The target is ribulose-phosphate 3-epimerase from an Armatimonadota bacterium.

Target sequence: MVAIAPSIICADFSRLGEEVKALEAAGADLIHFDVMDGHFVPNITLGVLVVEALREHTDLPFETHLMVREPDPIIEQFIISGSSRVIVHAEACTHLLRTLQLIKSFETVETGVALNPATPISAIEPILEYVDQVTVMTVNPGFAGQPFIESMLRKIEALRLLIDARGTTTQIEMDGGLSPDNIRAIVNAGATVVVGGGSSVFVNGMDYPAAIAELRRMAQ

Starting minibinder: DKKKLHLKMYKLAKKMNKEELKELFEEVSEMVEEIGDDDDEASKLLREFYRFVKFALEKSERR

The two are predicted to dock like this:
């Protein structure tokens, strides 16, 4: 069964506490936080204060997606503020292995590595054993609402084959352009976590329980 | 489940007052010193809890 991780960046920021409670009640499996620094991507979104503010509104796991250049100095503050999975971009870390080891120094925290569309899976192949989750970007990072890049299905398939050949329990997350129309293909390609956005969870005219139920129905 | 343990560490440290945090910080600091650079799961968890307590104490002193 695929895990659904709604991205809080798509929620109503004037009432985020109510939003995370509604997402939990609707059957979301975890909350996804998109953190952007204005350098790795041309946007600035949210930081530790938002994660901390929301931590006591739900018992769902939090994952923090750091679209941040050289994120090492800020990783700890996201962890101790309530994130139990920290996702860094392979393209954003001069010393990716060292960064993963920093995250792993927290025994209760999972490591994630995100790959931009053009970044091959070979970028993380040598260090796969340090990676609990790979996030395949299926849009260019930096903005909500972009259409799904179909060719990324082949990358997800190749990543699934690599993980299975290595015998690791590494999860595959997709992030970008999820919809009821593509979720089955994404799951069949090997994704085990899907990030929900404006075409999936935060759909106009559809409440969160109905949107999540449709995604789960279509994923079968 | 490690995600549940993570949340419990956060909640425990968050609910403590400044005086409780000072006492806990002293005790956990001594325990971390005793384990030195041991690298087993229990030692890693203790060092992680130390970081939660330290952070919580620092925030309580700035408020």
């Amino acid at each position: 069964m695929v895990a659904i991780a709604p991205s809080i960046i798509c929620a109503d920021f004037s009432r985020l506490g109510e939003e995370v409670k509604a997402l939990e009640a609707a059957g979301a499996d975890l909350i996804h936080f998109d953190v952007m620094d204005g350098h790795f991507v041309p946007n600035i979104t949210l930081g530790v204060l938002v994660v901390e503010a929301l931590r006591e509104h739900t018992d769902l796991p939090f994952e923090t997606h750091l679209m941040v250049r050289e994120p090492d100095p800020i990783i700890e503050q996201f962890i101790i503020s309530g994130s139990s999975r920290v996702i860094v971009h392979a393209e954003a870390c001069t010393h990716l292995l060292r960064t993963l080891q920093l995250i792993k120094s927290f025994e209760t925290v999972e490591t994630g590595v995100a790959l931009n569309p053009a970044t091959p899976i070979s970028a993380i192949e040598p260090i796969l054993e340090y990676v609990d989750q790979v996030t395949v970007m299926t849009v260019n990072p930096g903005f909500a609402g972009q259409p799904f890049i179909e060719s990324m299905l082949r990358k997800i398939e190749a990543l699934r084959l690599l993980i299975d050949a290595r015998g690791t329990t590494t999860q595959i997350e997709m992030d970008g352009g999820l919809s009821p129309d593509n979720i089955r293909a994404i799951v069949n390609a090997g994704a085990t976590v899907v990030v929900g956005g404006g075409s999936s969870v935060f759909v106009n005219g559809m409440d969160y329980p109905a949107a999540i139920a449709e995604l789960r129905r279509m994923a079968q | 489940d490690k995600k549940k343990l993570h949340l419990k560490m956060y909640k425990l440290a968050k609910k403590m007052n400044k005086e409780e945090l000072k006492e806990l910080f002293e005790e956990v600091s001594e325990m971390v010193e005793e384990i030195g650079d041991d690298d087993d799961e229990a030692s890693k968890l203790l060092r992680e809890f130390y970081r939660f307590v330290k952070f919580a104490l620092e925030k309580s002193e700035r408020r």

Every structure and outcome here is predicted, and none rests on a binding measurement.

Does L7K+F52Q sacrifice binding strength? In the starting binder, our first incumbent, L7 rests against the target's R55 and D59, and F52 against its I80.

Prediction: Yes, a great deal. The mutant finds no reliable binding position. Both mutations make a greasy side chain polar, probably costing hydrophobic packing.

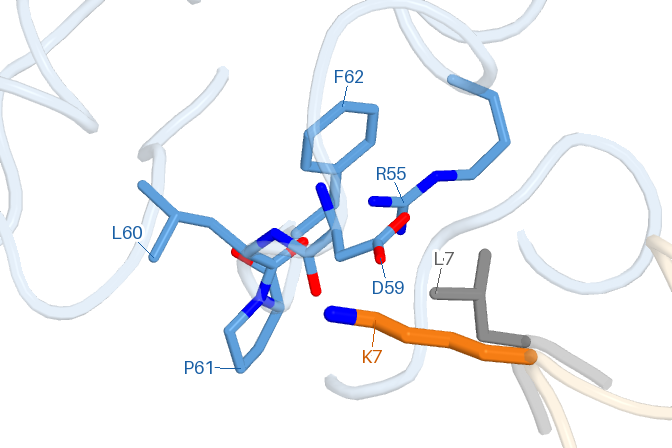
L7K overlaid on the earlier pose near R55, D59 and P61, with the old side chain gray, the new one orange and the target's residues blue. Here and below, any dashes link polar atoms that lie close in one sampled model; the text counts only contacts that most of the models share.

Consider K11R+K44R. Does it raise, lower, or preserve binding? K11 forms a salt bridge with the target's D59, and K44 touches its E107.

Prediction: Raises it, making this the incumbent. R11 bridges to both E56 and D59 and hydrogen-bonds to the T58 backbone, while R44 pairs with E107. Arginine's broad, charged tip seems well suited to these acidic patches.

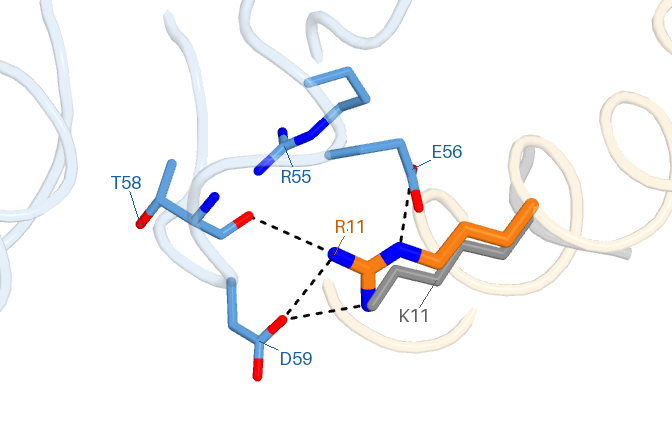
K11R beside the target's E56, T58 and D59.

Is E48I+R51I harmful or helpful to the complex? On the third helix, E48 hydrogen-bonds to the target's E107 and T108, R51 to its S105, and both touch F106.

Prediction: Very harmful. No convincing complex forms, perhaps because isoleucine side chains cannot make hydrogen bonds.

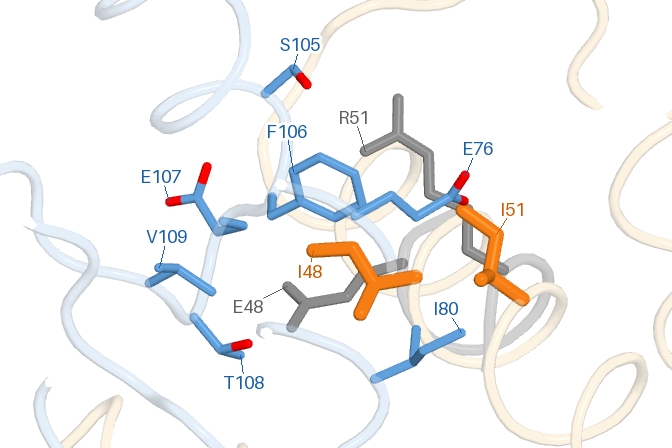
E48I and R51I near target residues S105 to T108.

Does H6Y+R44N give up binding strength? H6 hydrogen-bonds to the target's T108 and the backbone of I79 and S83; R44 pairs with E107.

Prediction: Yes, strength drops. Y6 keeps the backbone bonds and adds another to G82, but loses T108. The short, neutral N44 only grazes E107. Either loss could be responsible.

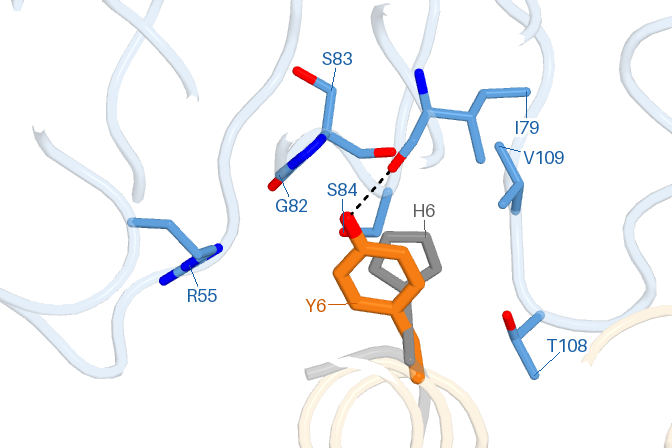
H6Y among the target's I79, G82, S83 and T108.

Consider R44H+F52V. Does binding rise, fall, or hold? R44 has its salt bridge to the target's E107, and F52 lies against I80.

Prediction: It falls. H44 touches E107 without a salt bridge, and V52 scarcely reaches I80. Both replacements may simply be too short.

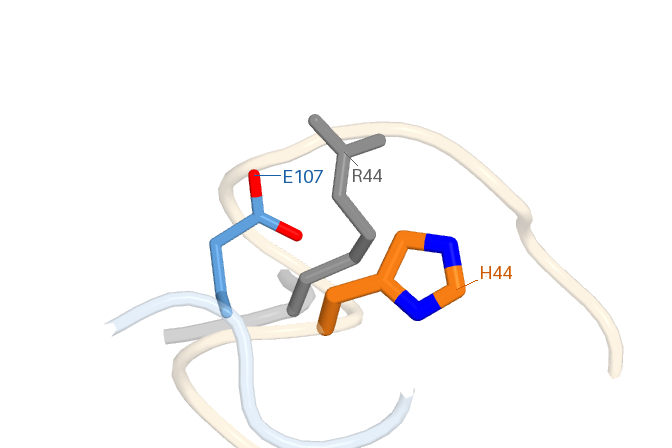
R44H beside the target's E107.

Does K2L+L7M hurt or help the complex? K2 pairs with the target's E107 and touches T108, while L7 meets R55 and D59.

Prediction: It hurts badly, leaving no dependable binding position. Methionine keeps position 7 greasy, so the lost K2 charge is a suspect, though leucine's shape could matter too.

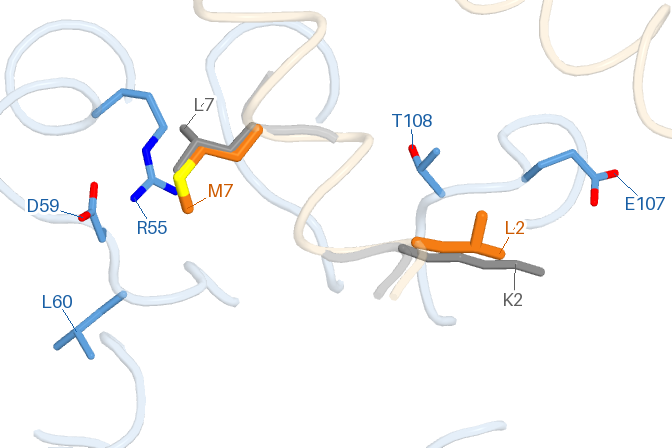
K2L and L7M with the target's R55, D59, E107 and T108.

Does K3D+R11E sacrifice binding strength? K3 touches the target's P61 and pairs with E110, close to R85. R11 bridges to E56 and D59.

Prediction: Yes, heavily. The mutant has no settled place on the target. Both charge reversals would set acid against acid, making repulsion a likely cause.

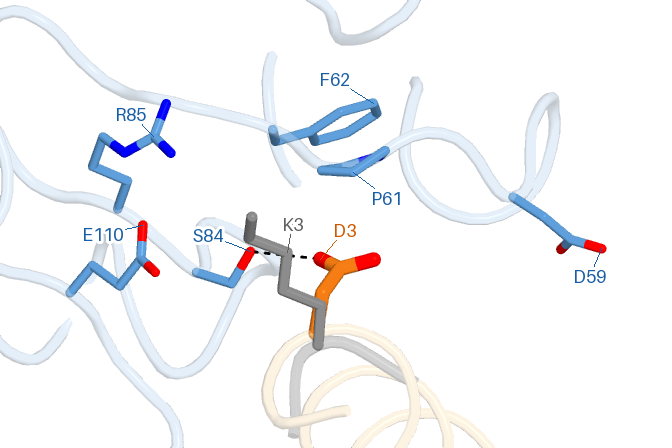
K3D near the target's P61, R85 and E110.

Consider Y10V+E48T. Does it raise, lower, or preserve binding? Y10 lies across the target's R55, E56 and S81. E48 touches F106 and hydrogen-bonds to E107 and T108.

Prediction: Raises it, and the mutant becomes the incumbent. V10 meets I80 and G82, while T48 keeps F106 and the E107 backbone bond. The binder's M9 now reaches T108, and its R11 and K14 gain backbone bonds to R55 and E52, respectively. Smaller side chains may let the helices settle closer.

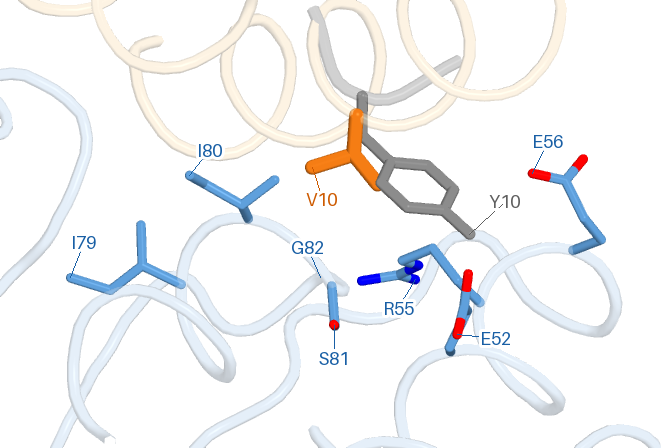
Y10V near the target's R55, E56, I80, S81 and G82.

Is L5I+F55Y harmful or helpful? L5 touches the target's T108, and F55 lies against its Q77 and I80.

Prediction: Helpful, so both mutations carry forward. I5 still meets T108 and Y55 still meets I80. The tyrosine hydroxyl might suit the polar surroundings, but no new contact explains the gain.

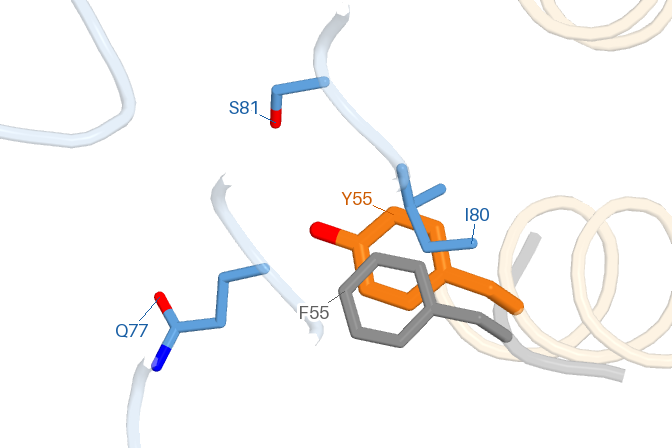
F55Y beside the target's Q77, I80 and S81.

Does M9Y+A13I cost binding strength? M9 touches the target's T108, while A13 has no lasting contact with the target.

Prediction: No, strength improves, and this mutant takes over as incumbent. Y9 stays on T108, I13 brushes I80, and the binder's Y55 picks up E76. The extra bulk may fill out the interface or brace the helices.

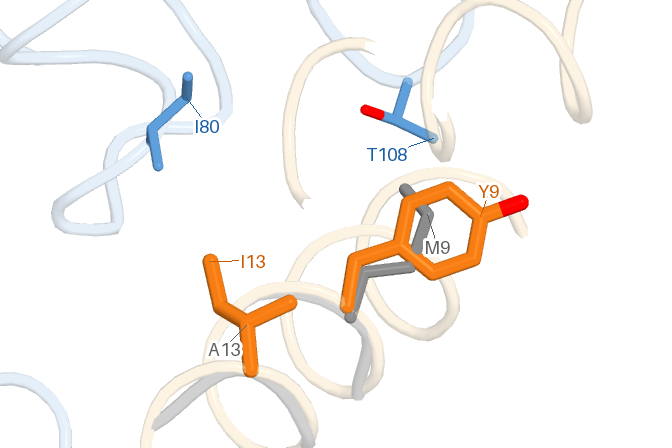
M9Y and A13I with the target's I80 and T108.

Consider K2E+L7E. Does binding rise, fall, or hold? K2 pairs with the target's E107, and L7 sits against R55 and D59.

Prediction: It falls steeply, with no credible complex. The new glutamates would face E107 and D59, which probably repel them.

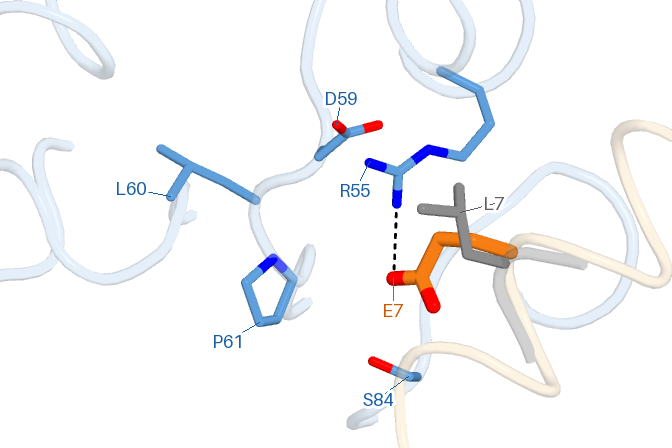
L7E near the target's R55, D59 and P61.

Is R51A+F52H harmful or helpful? R51 hydrogen-bonds to the target's S105 through both side chain and backbone, and touches F106. F52 covers I79 and I80.

Prediction: Very harmful. A51 keeps F106 but loses the S105 bonds, and H52 keeps only I80. Lost hydrogen bonding and a smaller, more polar ring could both contribute.

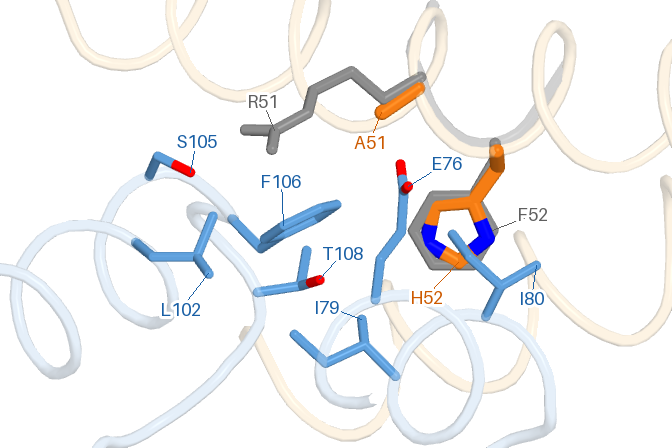
R51A and F52H near the target's I79, I80, S105 and F106.

Does I5M+E41A sacrifice binding strength? I5 touches the target's T108, and E41 sits near the like-charged E107.

Prediction: Yes, strength declines. M5 still meets T108, and A41 makes no lasting target contact. Removing a like charge might be expected to help, so the contacts leave this result unexplained.

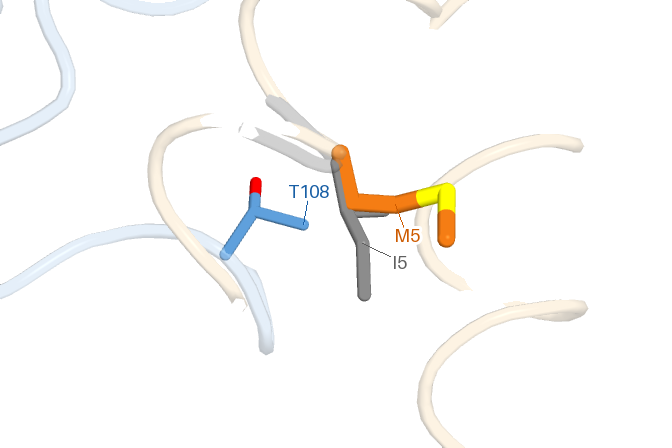
I5M beside the target's T108.

Consider L7H+R11H. Does it raise, lower, or preserve binding? L7 meets the target's R55 and D59. R11 bridges to E56 and D59 and bonds to the R55 and T58 backbone.

Prediction: Lowers it. H7 keeps leucine's partners, but H11 manages only a hydrogen bond to E56. Histidine, shorter and mostly uncharged, is probably a poor substitute for this arginine.

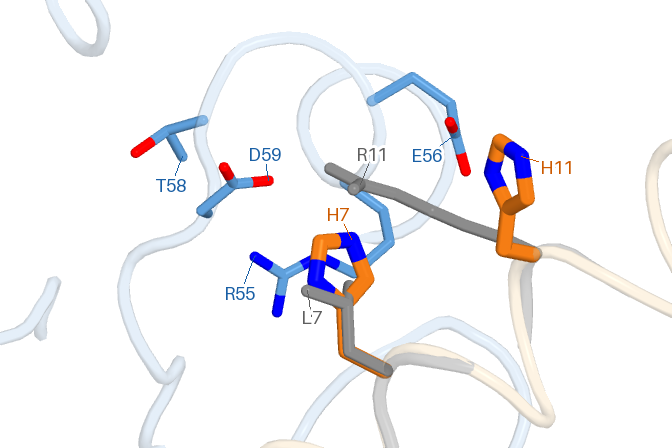
L7H and R11H with the target's R55, E56, T58 and D59.

Does L12I+I13V hurt or help the complex? L12 has no regular target partner, and I13 only brushes the target's I80.

Prediction: Neither; it is roughly neutral, and the incumbent stays. Neither new residue holds a target contact, so there was probably little at stake.

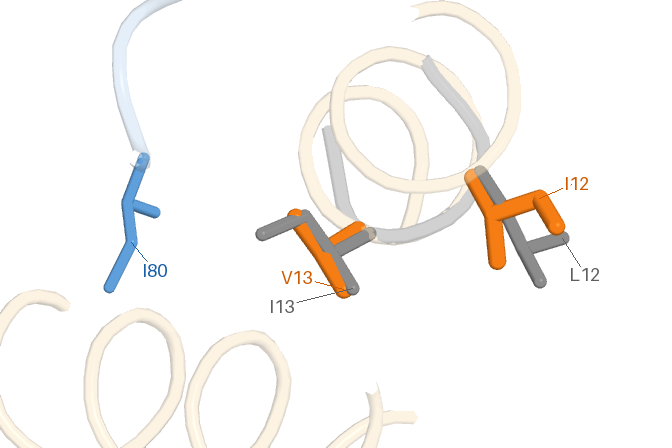
L12I and I13V near the target's I80.

Does V10Y+Y55F give up binding strength? V10 now touches the target's R55 and G82, and Y55 lies against E76, Q77 and I80.

Prediction: Yes, strength drops. F55 keeps the same partners, while Y10 returns to R55, E56 and S81. The binder's R11 loses its R55 backbone bond, and H6 shifts from packing against S83 to G82. The bulky ring may displace the first helix, though the missing hydroxyl at 55 could also count.

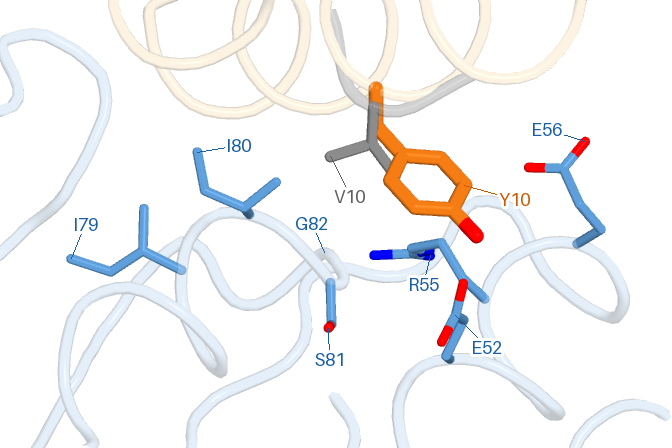
V10Y near the target's R55, E56, S81 and G82.

Consider I5V+I13V. Does binding rise, fall, or hold? I5 touches the target's T108, and I13 grazes I80.

Prediction: It holds about level, leaving the incumbent in place. V5 still reaches T108, and V13 loses only a marginal contact. Valine seems large enough at both positions.

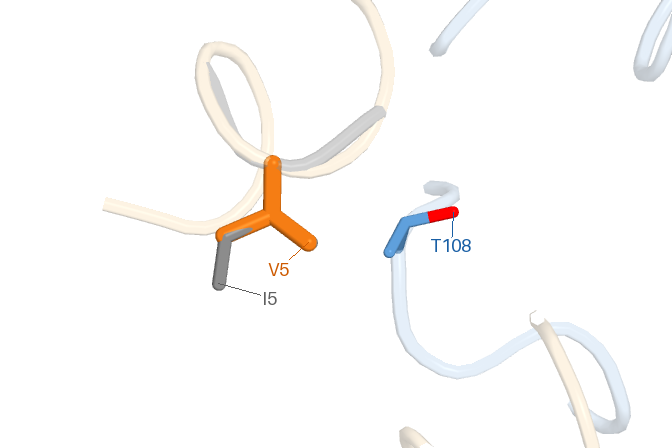
I5V beside the target's T108.

The best design overall is therefore the incumbent carrying L5I+M9Y+Y10V+K11R+A13I+K44R+E48T+F55Y. It is predicted to bind far better than the start, with a confidently modelled interface.

Final minibinder: DKKKIHLKYVRLIKKMNKEELKELFEEVSEMVEEIGDDDDEASRLLRTFYRFVKYALEKSERR

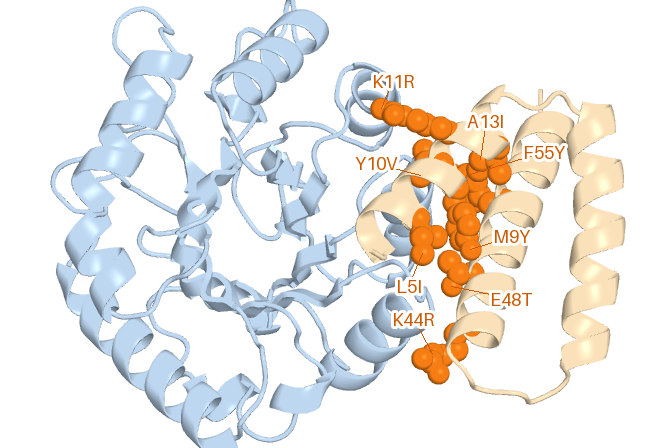
The final complex, with the target pale blue, the binder pale orange and side chains that differ from the start as orange spheres.

What does this target want? Mutations came in pairs, so individual credit is an inference, but the predictions favor positive charge facing its acids: binder R11 at E56 and D59, and binder K2 and R44 at E107. They also favor hydrogen bonds to its loops and helix ends, from binder H6 to I79, S83 and T108, from T48 to E107, and from R51 to S105.

For packing, the predictions favor large aromatics, F52 and Y55, over the target's I80, with L7 against its R55 and D59, a small valine at binder position 10 and Y9 by its T108. Binder positions 5 and 13 accept isoleucine or valine. The changes to avoid are acids at binder positions 2, 3, 7 and 11, shorter side chains at 11 and 44, nonpolar ones at 51, and smaller or more polar ones at 52.